Designing a minibinder against ribosomal protein bS16

The target is bS16, a protein of the small subunit of the bacterial ribosome. The site considered here spans strands, loops and a helix, with arginines and lysines surrounding a patch of aromatic and aliphatic side chains.

Target sequence: MVTIRLQRGGAKKRPFYQVVVADSRNARDGRFIERVGFFNPVASGNAEKLNLDLARIEHWVGTGAAVSDRVAKLIKDAAKAA

Starting binder, a helical design of 77 residues: SAEAQRVLAAVKREVLALLREKPDEPDTEAIEKAMAQIYEYADRIPDEELDEIYDEFDRFMNGGAAERRAFLRYLEQ

Modelled complex:
């Protein structure tokens, strides 16, 4: 099952998230098919908080990929800011 | 440090209150904002405590009802 989910990455002790398309059968190893954006909940000032490649996300959803609840909200937020 | 521990405790209380306010539909954006306060003090929080709360929060971020209950129980400690 292919899913679009959050994967914590970046610097140690930092809540920075990659938004990734992953096969749930391989997700335990941190493997993913494609990175489609990022979410930085601690972004401040001019730092970019959310960046999603909506075209790539729409492609994967169209193929039947599942989307976690949080990622679904992030997609709405990104579309609204566009 | 004592300041970092006070901030951590305050953030835990704030997140717990937010989860209890809307247990079926939590305000995730408000929770993320509250959690963001920890980052300023991350270097002054023991690694074990920081890893613990971030791991619980990561499960909450990607999960559903069961993960929300687990996060709530963690915060109640």
């Amino acid at each position: 099952m292919v899913t679009i989910r959050l994967q914590r990455g970046g610097a140690k002790k930092r809540p920075f998230y990659q938004v990734v398309v992953a096969d749930s059968r391989n997700a335990r190893d941190g493997r993913f098919i494609e990175r489609v954006g990022f979410f930085n909940p601690v972004a401040s000032g001019n730092a970019e908080k959310l960046n999603l490649d909506l075209a790539r996300i729409e492609h994967w959803v169209g193929t039947g990929a599942a989307v976690s609840d949080r990622v679904a909200k992030l997609i709405k937020d990104a579309a609204k800011a566009a | 440090s004592a300041e970092a521990q006070r901030v951590l405790a305050a953030v835990k209380r704030e997140v717990l209150a937010l989860l209890r306010e809307k247990p079926d539909e939590p305000d995730t954006e408000a929770i993320e904002k509250a959690m963001a306060q920890i980052y300023e003090y991350a270097d002054r929080i023991p690694d074990e405590e920081l890893d613990e709360i971030y791991d619980e929060f990561d499960r909450f971020m990607n999960g559903g009802a069961a993960e929300r209950r687990a996060f709530l129980r963690y915060l109640e400690q």

Everything said here about structures and binding comes from computed predictions, with nothing measured. The binder faces the site with its second and third helices. Each variant is made from the running best, initially the starting design, and its replacements carry forward only if it is superior.

1. What happens when the binder's Ala36, in helix 2, changes to Met? Prediction: computed binding stays about level. Alanine touches only target Val42, while methionine also reaches Pro15 and Pro41. Binder Thr28 gains a hydrogen bond to target Lys73, but binder Met61 leaves target Phe39, so gains and losses may cancel.

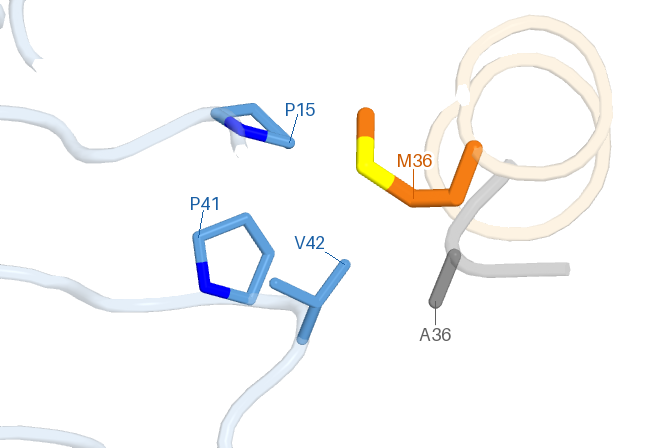
Ala36 to Met, with the old side chain gray, the new one orange, and target Pro15, Pro41 and Val42 blue. Each close-up shows one of several predicted models, with close polar atoms joined by dashes; a bond that most other predictions lack is treated as absent in the text.

2. How about Glu29 to Met in helix 2, with Asp58 to Asn in helix 3? Prediction: the variant is inferior by the score and cannot be placed reliably. Glu29 only grazes target Lys49, whereas Asp58 forms a salt bridge with target Arg8 and a hydrogen bond to Tyr17. Losing the charge at 58 is the likelier cause, though the two replacements are not separated.

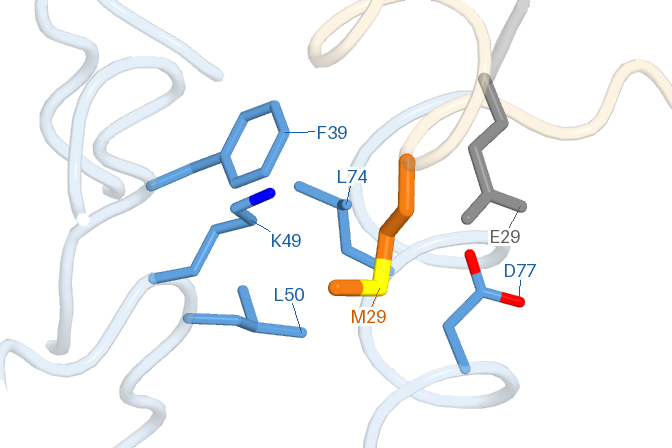
Glu29 to Met, with target Phe39, Lys49 and Asp77.

3. Suppose we make Thr28 to Lys in helix 2 and Leu50 to Lys in helix 3? Prediction: computed binding goes down, and the binder's placement becomes uncertain. Thr28 lies at the fringe of target Arg70 and Lys73, and Leu50 rests against target Lys13. Both replacements put positive charge near positive charge, which suggests repulsion.

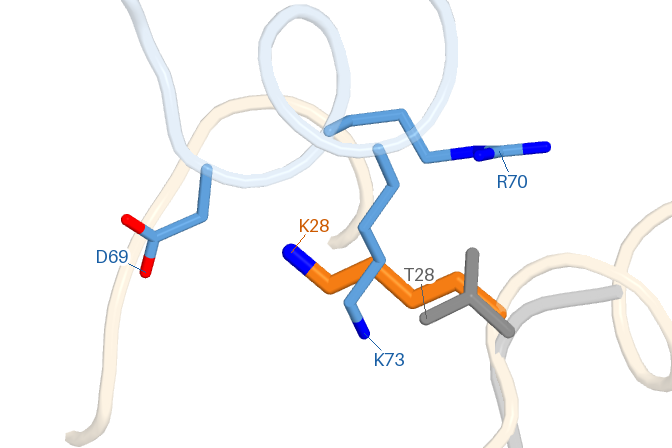
Thr28 to Lys, overlaid on the earlier design's pose, with target Asp69, Arg70 and Lys73.

4. What follows from Ala42 to Tyr in helix 2, together with Asp58 to Trp? Prediction: the pair is inferior by the score, with no dependable arrangement of the complex. Ala42 sits against target Lys13, and Asp58 engages target Arg8 and Tyr17. Either large ring might crowd the interface, and tryptophan cannot make a salt bridge.

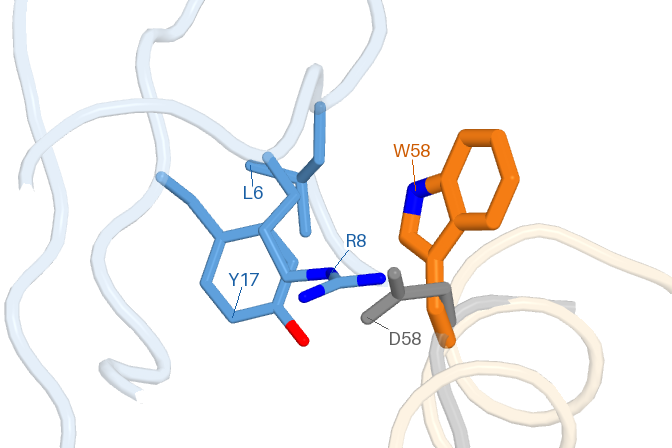
Asp58 to Trp, overlaid on the earlier design's pose, with target Leu6, Arg8 and Tyr17.

5. Where do Asp47 to Arg and Leu50 to Ile, both in helix 3, take us? Prediction: the score is essentially unchanged. Arginine gives up the aspartate's salt bridges to target Lys12 and Lys13, while isoleucine keeps the packing against Lys13. Binder Met61 adds contact with target Tyr17. Those bridges appear dispensable, or their loss is offset.

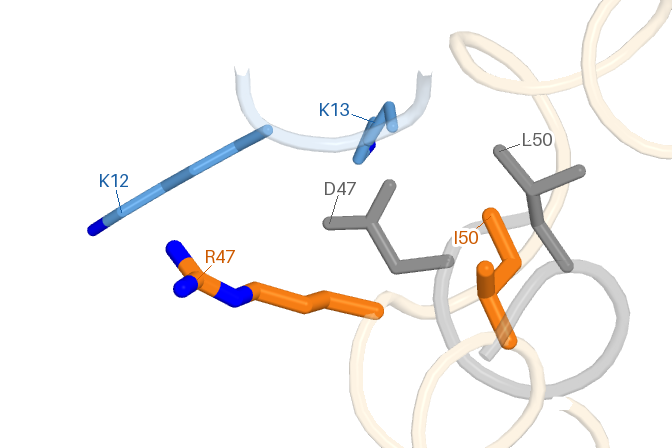
Asp47 to Arg and Leu50 to Ile, with target Lys12 and Lys13.

6. What of Glu32 to Gln in helix 2, with Ile45 to Glu in the following loop? Prediction: computed binding goes down. Originally, Glu32 lies against target Phe39 and pairs with Arg70, while Ile45 just brushes target Lys13. The variant has no trustworthy docked structure, so its contacts cannot tell us which replacement matters.

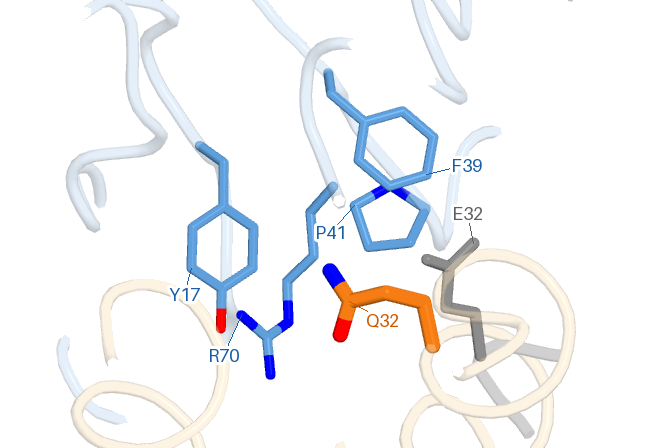
Glu32 to Gln, with target Tyr17, Phe39, Pro41 and Arg70.

7. How does the binder respond to Tyr39 to Gln in helix 2 and Phe60 to Tyr in helix 3? Prediction: this variant is superior by the score and becomes the running best. Position 39 shifts its packing from target Arg14 to Val42, while neither residue at 60 makes lasting contact. Binder Thr28 now meets target Phe39 and hydrogen bonds to Arg70 and Asp77, as binder Glu32 releases Phe39 and Arg70. Helix 2 seems to settle differently, though neither replacement can take sole credit.

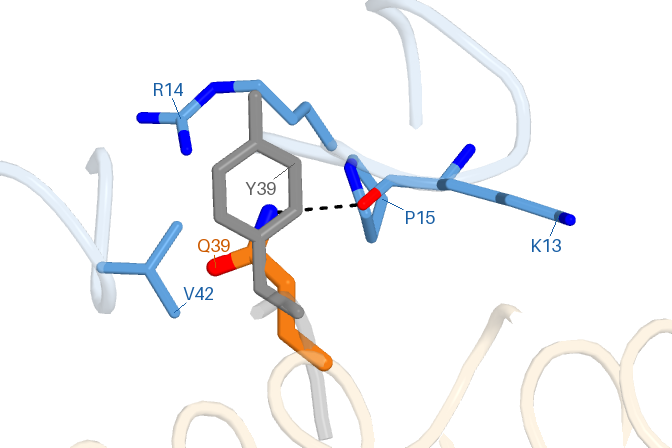
Tyr39 to Gln, with target Arg14, Pro15 and Val42.

8. Does Pro26 to Ala, in the loop before helix 2, change anything? Prediction: computed binding holds roughly steady, so proline stays. Its backbone hydrogen bond to target Arg70 disappears, and alanine only skims target Asp69, Arg70 and Lys73. Binder Thr28 also loses its bond to Arg70, suggesting that these bonds contribute little here.

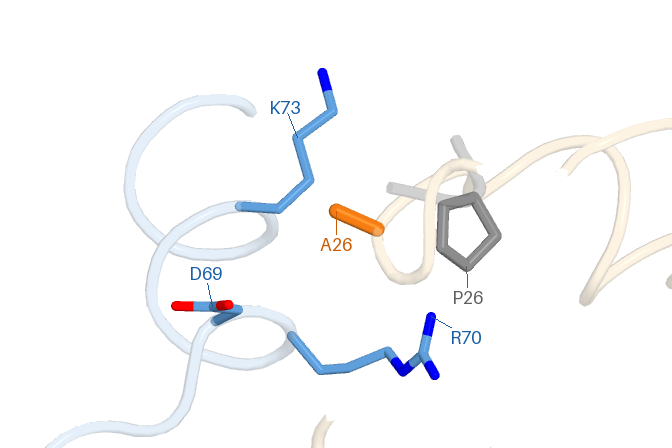
Pro26 to Ala, with target Asp69, Arg70 and Lys73.

9. What would you expect from Ile38 to Leu and Gln39 to Tyr, both in helix 2? Prediction: the result is inferior by the score. Position 38 has no persistent target contact either way. Tyrosine trades target Val42 for packing and a hydrogen bond with Arg14. Binder Glu32 recovers its earlier partners, Thr28 loses its new ones, and Glu29 approaches the like-charged target Asp77. This reversal suggests that Gln39 supports the arrangement in variant 7, although Leu38 may contribute to the decline.

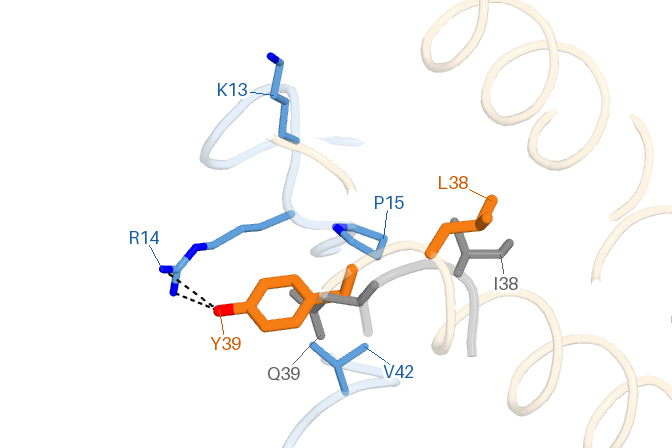
Gln39 to Tyr and Ile38 to Leu, with target Arg14, Pro15 and Val42.

10. And if helix 3 receives Asp51 to Glu and Met61 to Val? Prediction: by the score, it is about a tie. The acid at 51 switches its salt bridge from target Lys12 to Arg8. Methionine spans target Leu6, Tyr17, Phe39 and Arg70, whereas the shorter valine reaches only Tyr17. Added packing by binder Met35 and Asp58 may compensate.

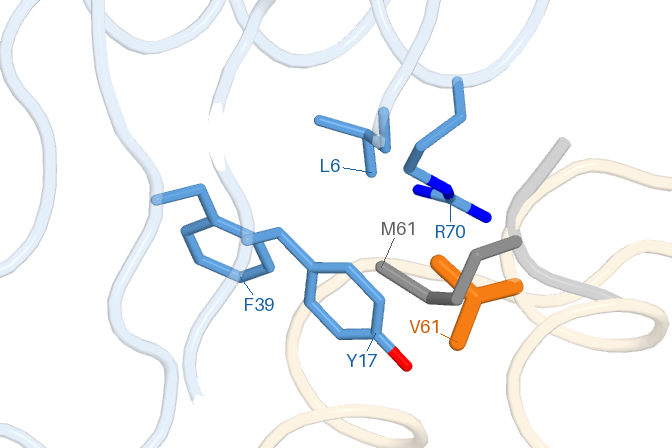
Met61 to Val, with target Leu6, Tyr17, Phe39 and Arg70.

11. What does Ile31 to Val do in helix 2? Prediction: computed binding goes up, and Val31 joins the running best. Isoleucine leans on target Arg70, while valine meets target Phe39, a natural partner for a nonpolar side chain. Binder Pro26 settles against target Asp69, Arg70 and Lys73, although binder Thr28 loses its hydrogen bond to Arg70. The smaller residue may allow a closer fit.

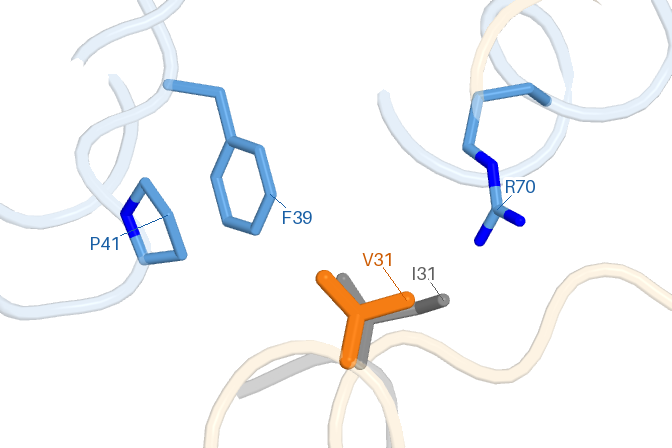
Ile31 to Val, with target Phe39, Pro41 and Arg70.

12. How does Met35 to Glu, in the middle of helix 2, fare? Prediction: it is far inferior by the score. Glutamate keeps methionine's packing against target Pro15, Tyr17 and Pro41, adding a salt bridge to Arg8 and a hydrogen bond to Tyr17. However, binder Asp55 loses its bridge to Arg8, and binder Asp58 loses its Arg8 packing and Tyr17 bond. The new acid probably competes for their partners while burying charge in a nonpolar patch.

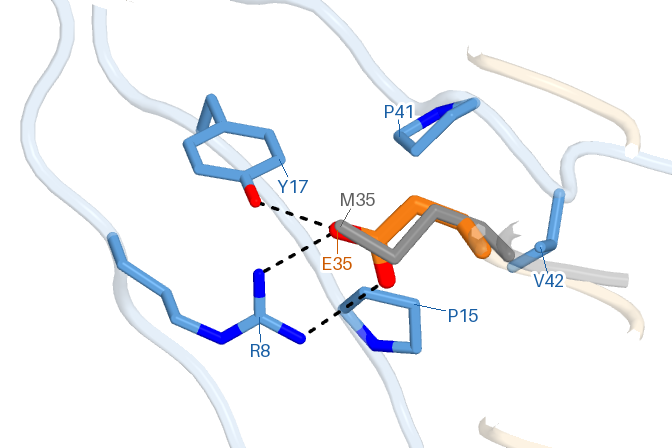
Met35 to Glu, with target Arg8, Pro15, Tyr17 and Pro41.

13. What happens with Asp58 to Trp on its own? Prediction: computed binding goes down sharply, and no reliable complex emerges. This time the effect belongs to one replacement. The likely explanation is that a bulky, neutral ring cannot stand in for the small carboxylate linking target Arg8 and Tyr17.

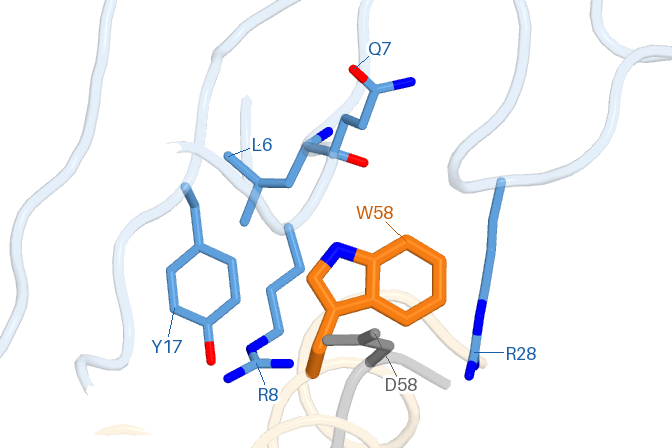
Asp58 to Trp, with target Leu6, Gln7, Arg8 and Tyr17.

14. Suppose Pro26 to Ala now comes with Glu56 to Tyr in helix 3? Prediction: the combination is superior by the score, and both replacements carry forward. Alanine keeps proline's contacts with target Asp69 and Arg70 but not Lys73, while position 56 holds no steady contact before or after. The backbone of binder Glu25 bonds to Arg70, and binder Val31 and Met35 reach target Pro41 and Val42, respectively, though some other contacts lapse. Ala26 made little difference in an earlier design, so the source of the gain is unresolved.

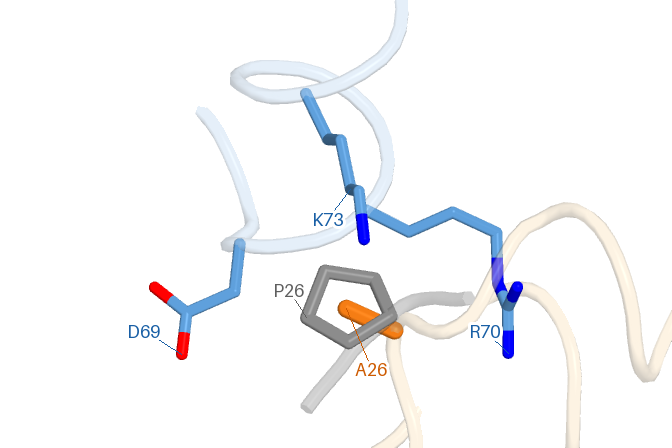
Pro26 to Ala, with target Asp69, Arg70 and Lys73.

15. What comes of Gln39 to Lys alongside Met61 to Asp? Prediction: computed binding goes down steeply, leaving the docking uncertain. In the running best, Gln39 contacts target Arg14 and Val42 and bonds to the Pro15 backbone, while Met61 covers target Leu6, Tyr17, Phe39 and Arg70. Lysine may be repelled by Arg14, and aspartate seems ill suited to a largely nonpolar pocket.

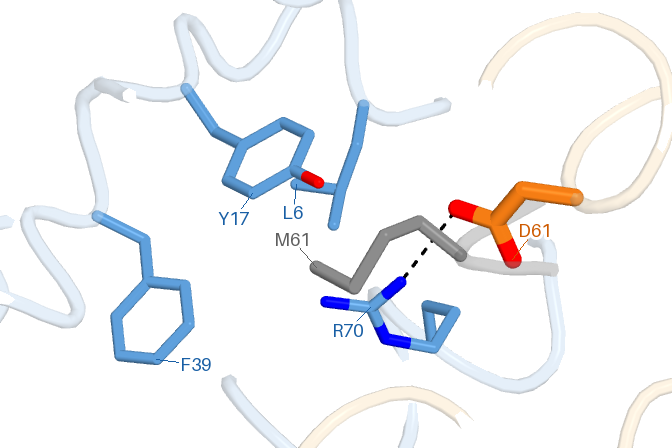
Met61 to Asp, with target Leu6, Tyr17, Phe39 and Arg70.

16. How does Val31 to Leu compare? Prediction: leucine is inferior by the score. It retains target Phe39 but exchanges Pro41 for Arg70, which binder Ala26 then stops touching. Both leucine and isoleucine reach Arg70 and trail valine, so this position seems to prefer the smaller side chain.

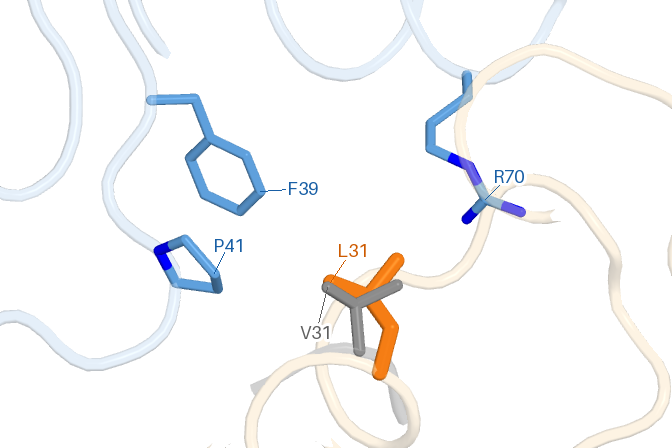
Val31 to Leu, with target Phe39, Pro41 and Arg70.

17. What if helix 2 takes Glu32 to Trp and Ala42 to Ser? Prediction: by the score, the variant is far inferior. Tryptophan forfeits the salt bridge that Glu32 now makes with target Lys49 and spreads over target Tyr17, Phe39 and Pro41, while binder Val31 loses the latter two. Ser42 stays against target Lys13 and adds a backbone hydrogen bond. Displacement of Val31 is a plausible cause, but serine cannot be cleared.

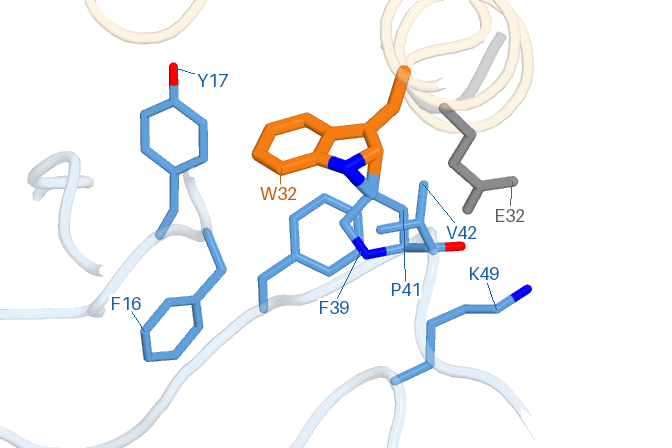
Glu32 to Trp, with target Tyr17, Phe39, Pro41 and Lys49.

18. Where do Thr28 to Met and Asp58 to Phe lead? Prediction: computed binding goes down by a wide margin. Methionine keeps target Phe39 and adds Lys73 and Leu74. Phenylalanine lies across target Leu6, Gln7, Arg8 and Tyr17, without aspartate's salt bridge or hydrogen bond, and binder Val31 loses its packing. Extra surface contact apparently fails to repay these losses, though either replacement could contribute.

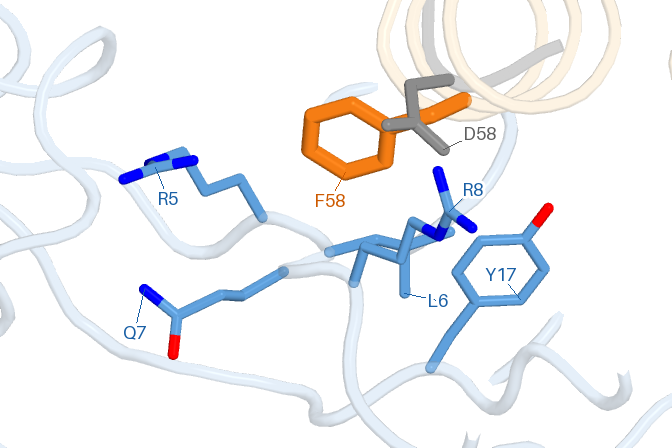
Asp58 to Phe, with target Leu6, Gln7, Arg8 and Tyr17.

19. What is the effect of Asp51 to Tyr in helix 3? Prediction: it is inferior by the score. The salt bridge to target Lys12 gives way to simple packing. Binder Asp47 picks up a bridge to that lysine, but binder Asp43 loses one to target Arg14, and binder Val31 leaves target Pro41. Since glutamate is tolerated in variant 10, an acid seems to suit position 51.

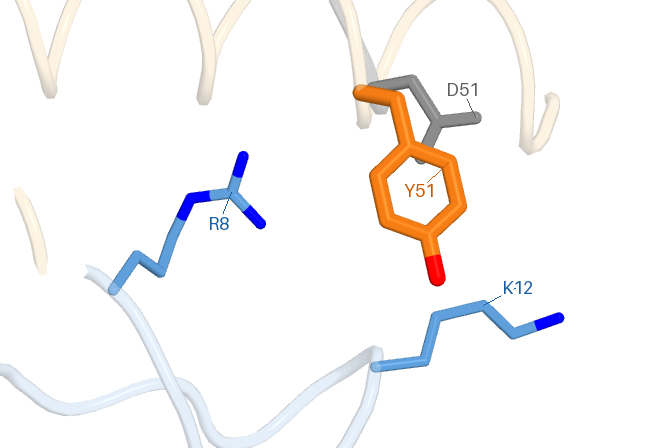
Asp51 to Tyr, with target Arg8 and Lys12.

The overall best is variant 14, whose computed binding is far above that of the start and whose interface is predicted with confidence. It carries Pro26 to Ala, Ile31 to Val, Tyr39 to Gln, Glu56 to Tyr and Phe60 to Tyr.

Final sequence: SAEAQRVLAAVKREVLALLREKPDEADTEAVEKAMAQIQEYADRIPDEELDEIYDYFDRYMNGGAAERRAFLRYLEQ

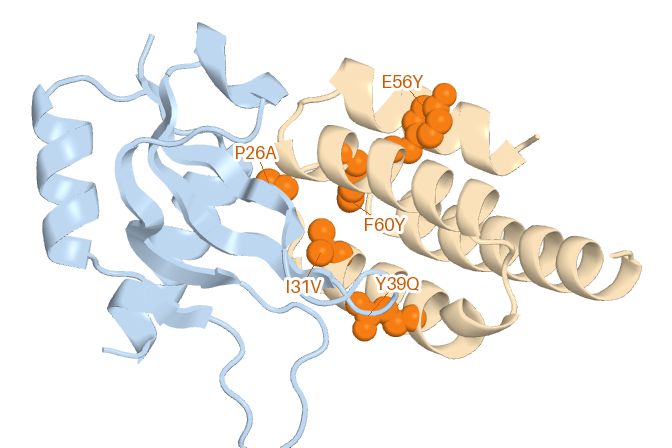
The final complex, with the target pale blue, the binder pale orange, and side chains that differ from the start as orange spheres.

So what does this target want from a binder? The predictions favor a nonpolar center of modest bulk: a small Val31 against target Phe39 and Pro41, Met35 against target Pro15, Pro41 and Val42, and a hydrophobic residue at 61 facing target Leu6, Tyr17 and Phe39. Beside this center, they favor designs with a neutral, polar Gln39 near target Arg14, and compact residues at 26 and 28.

Around it, the predictions favor acids facing the target's positive charges. The clearest case is Asp58, which engages target Arg8 and Tyr17, since every variant replacing it is inferior. Binder Glu32, Asp43, Asp51 and Asp55 supply further salt bridges, while Asp47 appears more forgiving. The models argue against an acid at 35 or a large ring at 58 and, less certainly because the replacements come in pairs, against an acid at 61, a large ring at 32 and lysines facing the basic rim. Above all, they suggest weighing each new contact against the contacts it displaces.